The target is an isomerase protein from Ralstonia.

Target sequence: MVVSFIRKATEQTLVHEYGLAGMRTLPWDGMNSPFGSAYCVVAPGTSSLAHVNQPADEDELFVCIAGRASVIVGEARIEMAQGDQIFIPRGLNHYVDNDGDAPFVFFTVWWNSAGAEAYLDVEAKQRAIGEYA

Starting minibinder sequence: KREMLRMTAQLPADSGDIEADIAKHVHDAAMELDPDANVGVGDIVVRPSELNPNDYIVDIYERGTDPATGEPIAKAIVSLDPDTNEIIINVQKV

Computed backbone of the complex, before any changes:
Amino acid sequence: MVVSFIRKATEQTLVHEYGLAGMRTLPWDGMNSPFGSAYCVVAPGTSSLAHVNQPADEDELFVCIAGRASVIVGEARIEMAQGDQIFIPRGLNHYVDNDGDAPFVFFTVWWNSAGAEAYLDVEAKQRAIGEYA
Amino acid sequence: KREMLRMTAQLPADSGDIEADIAKHVHDAAMELDPDANVGVGDIVVRPSELNPNDYIVDIYERGTDPATGEPIAKAIVSLDPDTNEIIINVQKV
């Protein structure tokens, strides 16, 4: 049983996929989550590989931790900087274009309909519990 | 901007080797992207993504390149819908 853990983002823990360096955060080591998630770095002067999330009902959220870059979502080009969040609807092609001189660092979370429904069920239960507390 | 191609394909429901089937479809996509490339199906290396298990990471090598020491000439991301066995291939020159 794992109660808590730390994953450190180092050159040794980051894997190179999607044209970026990334580290999966959840699910991890037997811990369930209704979503996938990763910490990602796009090197200066590079672009991540374009792709479409599967299964087809999988949405994604990017959160910029550091740096700035352009994020392509479908046909849109959106500038993203520290603290910004971009929602990527399912079925849209997307990638990051970091034409700057500093690393672009972001966290990403993706989920499908089943994961979203699980959260709503828990939220309804939490409201009922809060009424008794 | 890199040259890129998106292609869809259908895998057999009873595929005995999903990665081999992906390699065949990626080869078709790579040849459409660059018909002059000297690439065989055996020069395409497919592995499951560590970051997203719904995806496969693909490196495409020119024939004669040792994957241990050489560089790919193209890369692909292949996403599989497990309910329909449809794949979406995004291939790009590097």
């Amino acid at each position: 049983m794992v109660v808590s853990f730390i994953r450190k983002a180092t050159e040794q823990t980051l894997v190179h996929e999607y044209g970026l360096a990334g580290m999966r955060t959840l699910p991890w080591d037997g811990m369930n989550s209704p979503f996938g998630s990763a910490y990602c770095v796009v090197a200066p002067g590079t672009s991540s590989l374009a792709h479409v999330n599967q299964p087809a009902d999988e949405d994604e959220l990017f959160v910029c931790i550091a740096g700035r870059a352009s994020v392509i979502v479908g046909e849109a080009r959106i500038e993203m900087a520290q603290g910004d969040q971009i929602f990527i609807p399912r079925g849209l092609n997307h990638y990051v274009d970091n034409d700057g001189d500093a690393p672009f660092v972001f966290f990403t979370v993706w989920w499908n309909s089943a994961g979203a429904e699980a959260y709503l069920d828990v939220e309804a239960k939490q409201r009922a519990i809060g009424e008794y507390a | 901007k890199r040259e890129m191609l998106r292609m869809t394909a259908q895998l057999p429901a009873d595929s005995g080797d999903i990665e081999a089937d992906i390699a065949k479809h990626v080869h078709d996509a790579a040849m459409e992207l660059d018909p002059d490339a000297n690439v065989g199906v055996g020069d395409i290396v497919v592995r499951p993504s560590e970051l997203n298990p719904n995806d496969y990471i693909v490196d495409i090598y020119e024939r004669g390149t040792d994957p241990a020491t050489g560089e790919p000439i193209a890369k692909a991301i292949v996403s599989l819908d497990p309910d329909t066995n449809e794949i979406i291939i995004n291939v790009q020159k590097v």

Every binding outcome here is computed from a predicted structure, and nothing is measured.

## Design 1: Leu51Ala

With the starting sequence as parent, Leu51Ala is predicted to destabilize the complex severely. The leucine projects from a binder loop against target Val15, Glu17, Tyr18, Gly22, Met23 and Arg24, and shares a backbone hydrogen bond with Glu17. The variant has no reliable pose, probably because a methyl group cannot cover the surface that leucine buries.

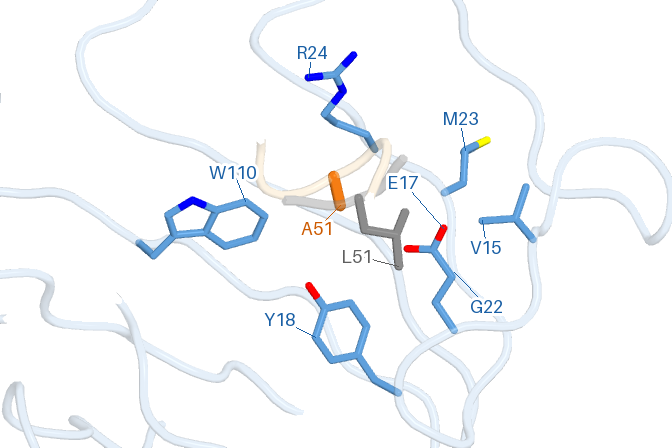
Leu51Ala is overlaid on the parent's pose, with the old side chain in gray, the new one in orange and target residues including Val15, Tyr18 and Met23 in blue. These views use one predicted model apiece and draw its polar contacts as dashes; a bond that most other predictions lack is treated as absent in the text.

## Design 2: Ile57Gln

With Ile57Gln, predicted affinity decreases sharply. The isoleucine, on the binder's third strand, rests against target Glu17 and Tyr18. The variant cannot be placed with confidence, so its contacts are unknown, but a polar amide is plausibly costly to bury beside the tyrosine ring.

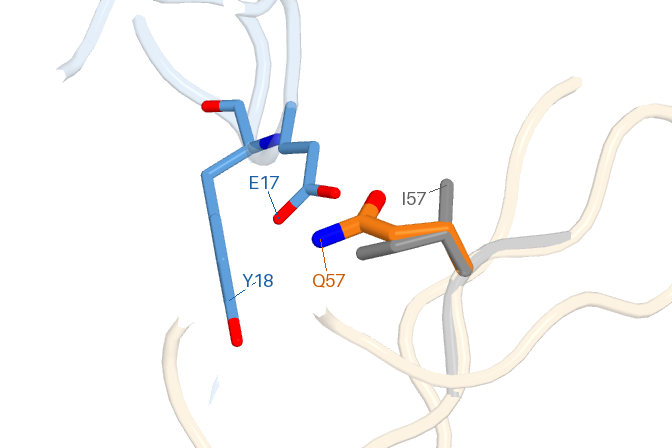
Ile57Gln is superimposed on the parent's pose beside target Glu17 and Tyr18.

## Design 3: Leu51Ser

Leu51Ser is predicted to impair binding greatly. The binder loop gives up the side chain that lies across target Val15, Tyr18 and Gly22 to Arg24, and no dependable pose remains. Small and polar fares as poorly as small and nonpolar, which suggests that the missing hydrophobic bulk is the problem.

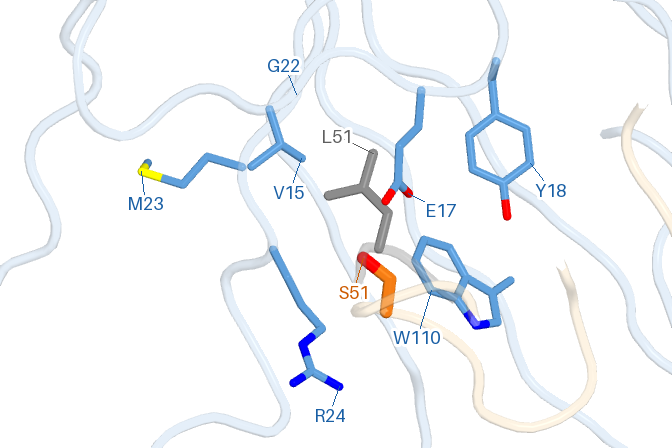
Leu51Ser is laid over the parent's pose among target Val15, Glu17, Tyr18 and Arg24.

## Design 4: Ser49His

Ser49His brings a large decrease in predicted affinity. The serine, in the same binder loop, hydrogen bonds to target Glu17 and Tyr18, whereas the variant's placement is uncertain. Histidine can also form hydrogen bonds, but its ring may be too large for a space that suits a short hydroxyl side chain.

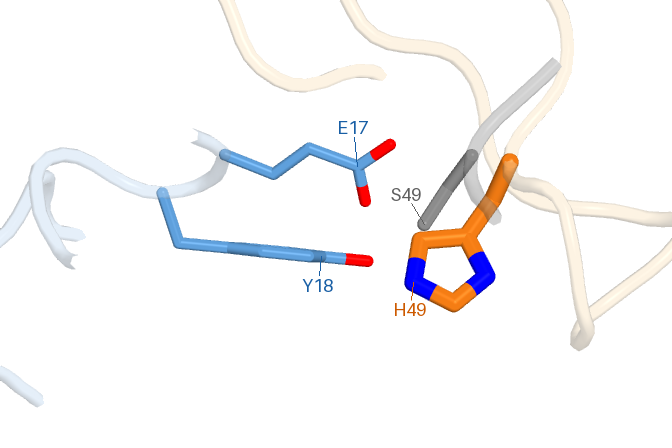
Ser49His appears on the parent's pose with target Glu17 and Tyr18.

## Design 5: Lys1Asn/Gln92Asn

Together, Lys1Asn/Gln92Asn are predicted to destabilize the complex strongly. Lys1, at the binder's N-terminus, has no lasting target contact, while Gln92 on its fifth strand lies against target Leu49. The variant yields no trustworthy pose. Shortening residue 92 is the likelier cause, given its location, but neither substitution is tested alone.

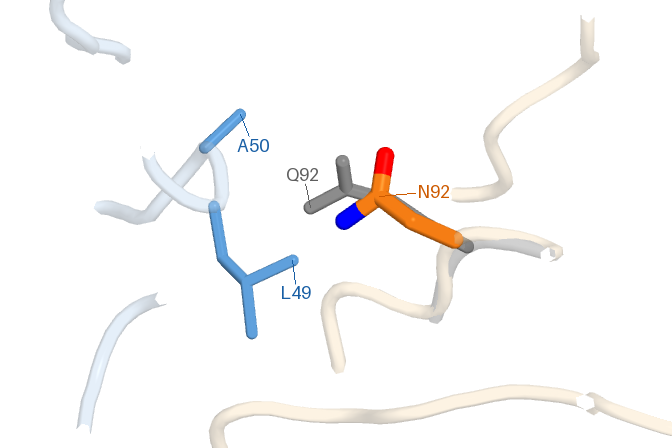
Gln92Asn is overlaid on the parent's pose near target Leu49 and Ala50.

## Design 6: Gln92Ile

Gln92Ile is predicted to impair binding severely. Isoleucine might seem a natural partner for target Leu49, which the parent's glutamine touches, yet the variant has no well-defined position on the target. Both isoleucine and asparagine are shorter than glutamine, so reach may matter more here than hydrophobicity.

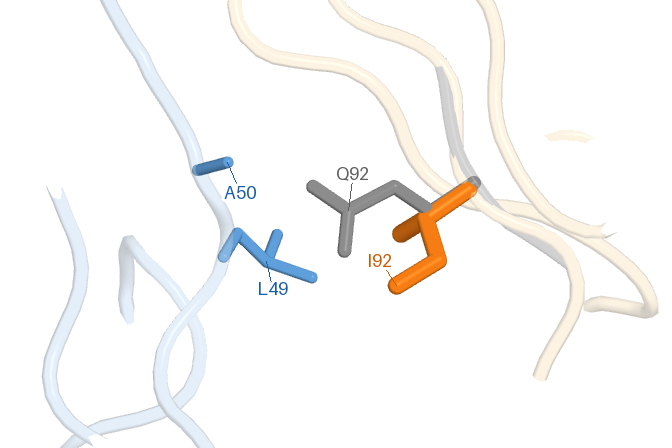
Gln92Ile is superimposed on the parent's pose next to target Leu49 and Ala50.

## Design 7: Asn54Gly

Asn54Gly leaves predicted affinity about the same. The binder loop loses a hydrogen bond to the backbone of target Gln54, and glycine makes no persistent contact in its place. Elsewhere, binder Met4 comes to rest on target Ala50. The lost bond may be worth little, or the new contact may offset it. The starting sequence remains the parent.

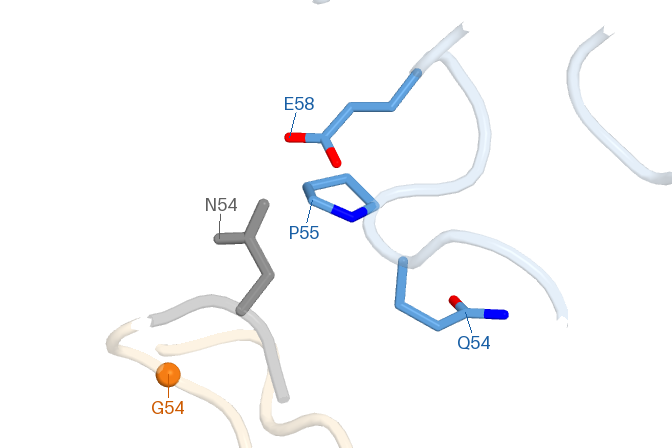
Asn54Gly is shown with target Gln54, Pro55 and Glu58.

## Design 8: Arg47Met/Leu51Tyr

Arg47Met/Leu51Tyr is predicted to destabilize the complex. Methionine cannot keep the salt bridge from Arg47, on the binder's second strand, to target Glu17, and tyrosine brings a broad ring where leucine meets target Gly22 to Arg24. The resulting pose is unreliable. The penalty is milder than with alanine or serine at position 51, perhaps because tyrosine keeps some nonpolar bulk, although the two substitutions cannot be separated.

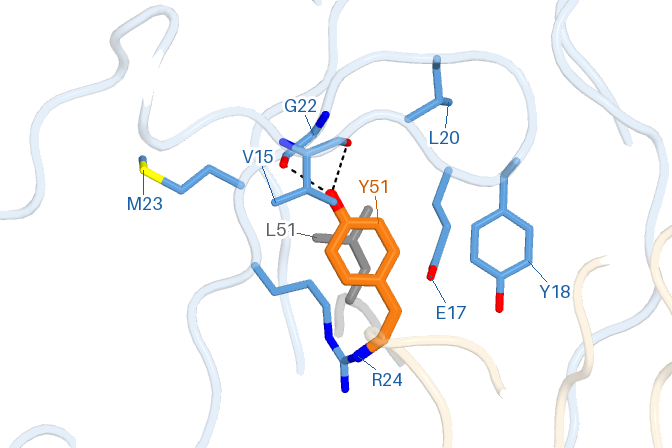
Leu51Tyr is shown among target Val15, Tyr18, Leu20 and Met23.

## Design 9: Asp81Val

With Asp81Val, predicted binding is essentially unchanged. The aspartate, on the binder's fourth strand, only grazes target Gln54 and Ala56, and valine has no consistent contact. The position seems too peripheral for its charge to matter much, and the substitution is not kept.

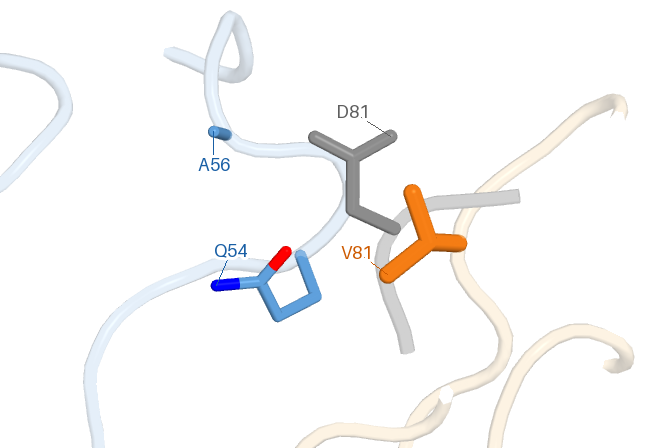
Asp81Val is shown near target Gln54 and Ala56.

## Design 10: Asp81Thr

Asp81Thr is predicted neither to improve nor to impair binding. Threonine, like valine, gives up the faint contact with target Gln54 and Ala56. Charged, nonpolar and hydroxyl side chains all fare alike at this binder position, so the parent stands.

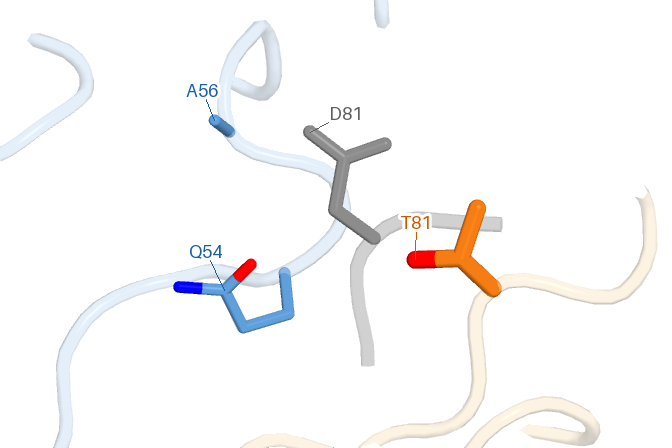
Asp81Thr is drawn alongside target Gln54 and Ala56.

## Design 11: Asn52Val

After Asn52Val, predicted affinity holds roughly steady. The asparagine in the binder loop leans on target Trp110. Valine keeps that contact and adds target Tyr18, while binder Asp81 settles against target Gln54. A nonpolar side chain is compatible with these aromatic rings, but the extra contacts bring no evident benefit, and valine is not carried forward.

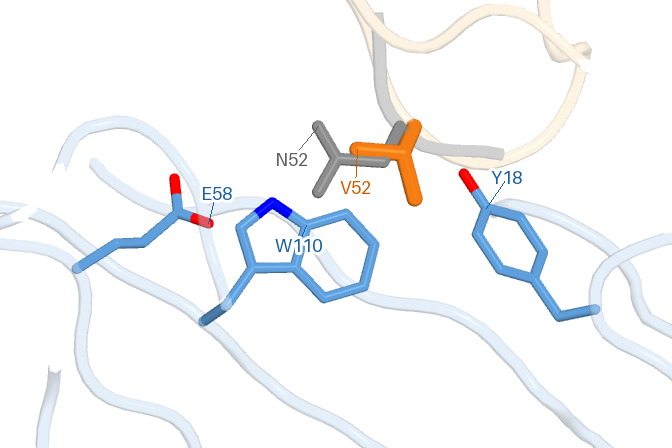
Asn52Val is shown with target Tyr18, Glu58 and Trp110.

## Design 12: Arg6Lys/Leu51Gln

For Arg6Lys/Leu51Gln, predicted affinity decreases steeply. Arg6, on the binder's first strand, touches target Val52, and lysine preserves its charge. Glutamine is close to leucine in size but would bring an amide to the patch around target Val15, Tyr18 and Met23. No credible pose emerges. The earlier results at position 51 point toward the loss of leucine, though lysine may contribute.

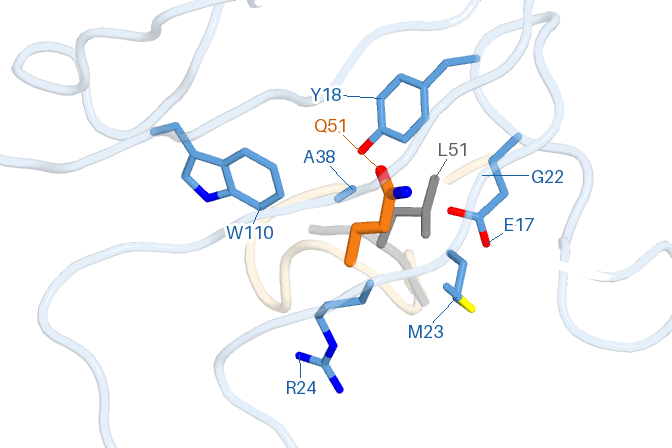
Leu51Gln is laid over the parent's pose with target Tyr18, Met23, Arg24 and Trp110.

## Design 13: Ile57Met

Ile57Met is predicted to stabilize the complex greatly. From the binder's third strand, methionine meets target Glu17 and Tyr18 just as isoleucine does, so the contacts alone do not explain the gain. Its flexible, unbranched chain may fit the tyrosine ring more closely, while staying nonpolar where the similarly shaped glutamine does not. This design becomes the parent.

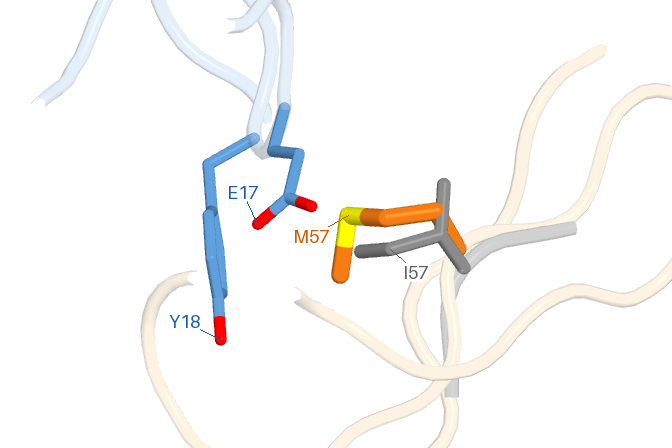
Ile57Met is shown against target Glu17 and Tyr18.

## Design 14: Leu51Glu/Asn52Ala

On the Met57 parent, Leu51Glu/Asn52Ala is predicted to impair binding heavily. The binder loop trades the leucine covering target Val15, Tyr18 and Gly22 to Arg24 for a carboxylate, and shortens the side chain touching target Trp110. The variant cannot be positioned reliably. Burying a negative charge near target Glu17 is a plausible cause, with alanine's share unresolved. Neither substitution is kept.

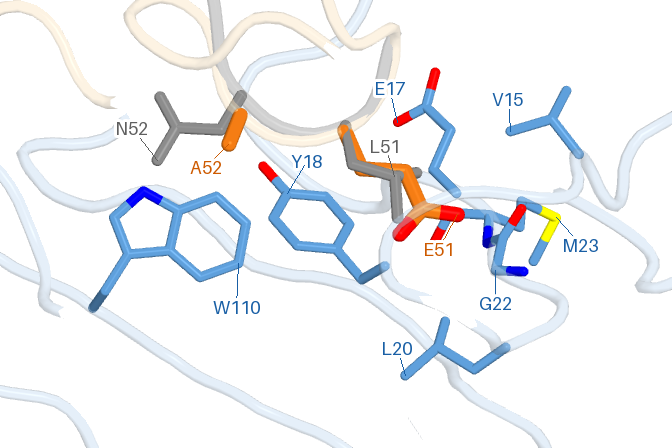
Leu51Glu/Asn52Ala is overlaid on the parent's pose near target Val15, Glu17, Tyr18 and Trp110.

## Design 15: Asn52Arg/Ile77Val

With Asn52Arg/Ile77Val, predicted affinity increases. Arginine keeps the binder loop's contact with target Trp110, extends along target Tyr18 and His51, and forms a salt bridge with target Glu58. On the binder's fourth strand, valine retains isoleucine's contacts with target Tyr18, Leu49 and His51.

Arginine's ability to lie along aromatic rings and reach a carboxylate could explain why this design gains where Asn52Val does not. The smaller residue 77 may also help, and neither substitution is isolated. Both join Met57 in the new parent.

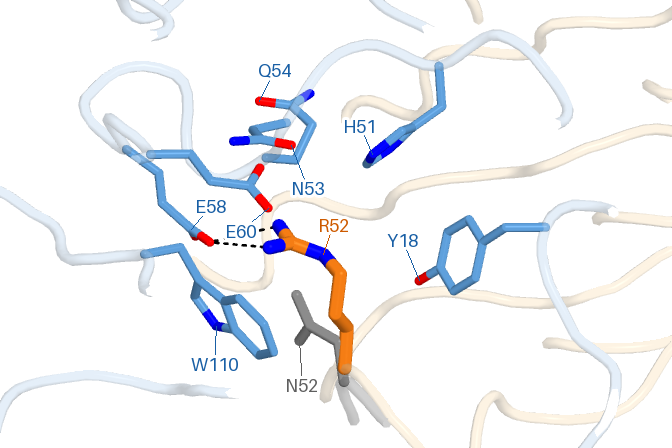
Asn52Arg is shown among target Tyr18, His51, Glu58 and Trp110.

## Design 16: Glu50Asn

Glu50Asn has little effect on the predicted stability of the complex. The glutamate in the binder loop touches target Val15 and sits close to the like charge of target Glu17. Asparagine keeps the backbone hydrogen bond with Glu17 and adds one through its side chain, but loses Val15. Binder Arg52 also gains a hydrogen bond to the backbone of target Gln54. The gains and the loss may cancel, and the parent keeps Glu50.

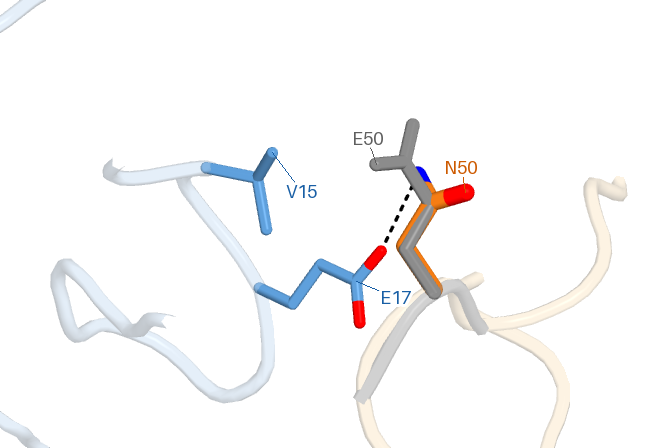
Glu50Asn is drawn beside target Val15 and Glu17.

## Design 17: Ile88Ser

With Ile88Ser, predicted affinity stays level with the parent's. The isoleucine, on the binder's fifth strand, sits against target Val52 and Gln54, which serine only brushes. This nonpolar contact apparently contributes little, possibly because it is partly exposed to solvent. Ile88 is retained.

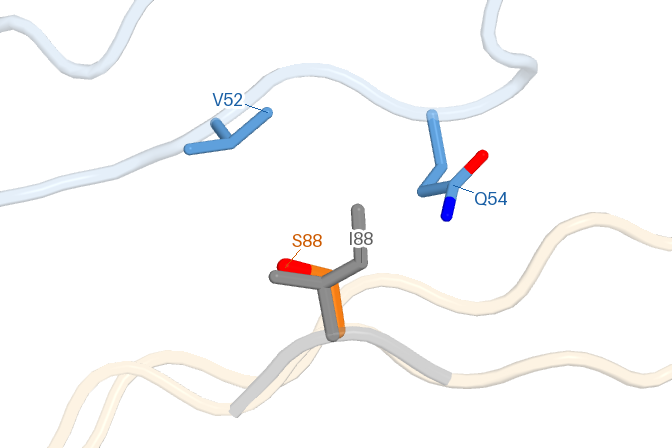
Ile88Ser is shown next to target Val52 and Gln54.

## Design 18: Arg6Glu

Arg6Glu is predicted to improve binding. On the binder's first strand, arginine's contact with target Val52 gives way to a hydrogen bond between glutamate and target Asn93. A carboxylate is a good acceptor for an amide, and that pairing may be worth more than an arginine resting on a small nonpolar side chain. The substitution is carried forward.

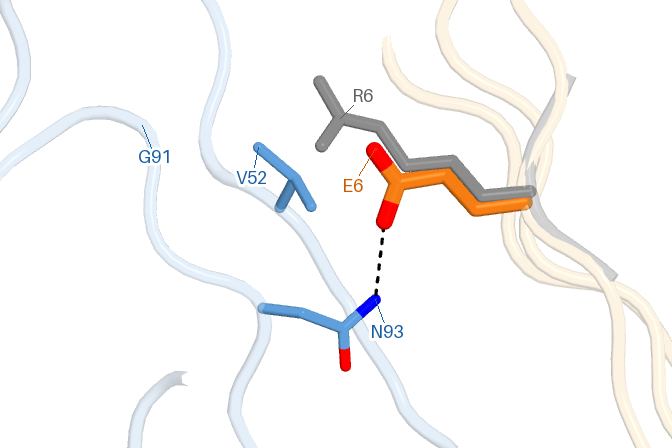
Arg6Glu is shown with target Val52, Gly91 and Asn93.

## The final design

Design 18 is the best overall. It carries Arg6Glu/Asn52Arg/Ile57Met/Ile77Val, has a confidently modelled interface, and far exceeds the starting sequence in predicted affinity.

Final sequence: KREMLEMTAQLPADSGDIEADIAKHVHDAAMELDPDANVGVGDIVVRPSELRPNDYMVDIYERGTDPATGEPIAKAVVSLDPDTNEIIINVQKV

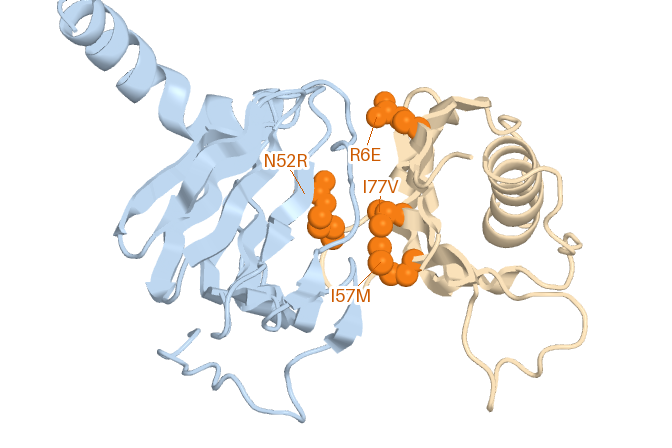
The whole final complex shows the target in pale blue and the binder in pale orange, with the side chains of Arg6Glu/Asn52Arg/Ile57Met/Ile77Val as orange spheres.

## What the predictions favor

The predictions favor a close, nonpolar fit around target Glu17 and Tyr18. Binder Leu51 appears to anchor the loop there, since every design that replaces it loses predicted affinity. At binder position 57, methionine is much preferred to isoleucine, and isoleucine to glutamine. Polar binder residues surround this core: in the final model, Arg47 forms a salt bridge with target Glu17, the small Ser49 hydrogen bonds to that same glutamate, and Asp55 hydrogen bonds to target Tyr18. Of these, only Ser49 is tested alone.

Along target Leu49 to His51, the favored binder has a compact nonpolar residue at 77 and glutamine at 92, which in the final model both touches target Leu49 and hydrogen bonds to the backbone of target Ala50. Charged side chains are favored where they find a partner: binder Glu6 with target Asn93, and binder Arg52, introduced together with Val77, with target Glu58. Binder positions 50, 54, 81 and 88 tolerate the substitutions tried but gain nothing from them.

The predictions argue against small, polar or charged replacements for binder Leu51, an amide at 57, a bulky ring at 49 and a shorter side chain at 92.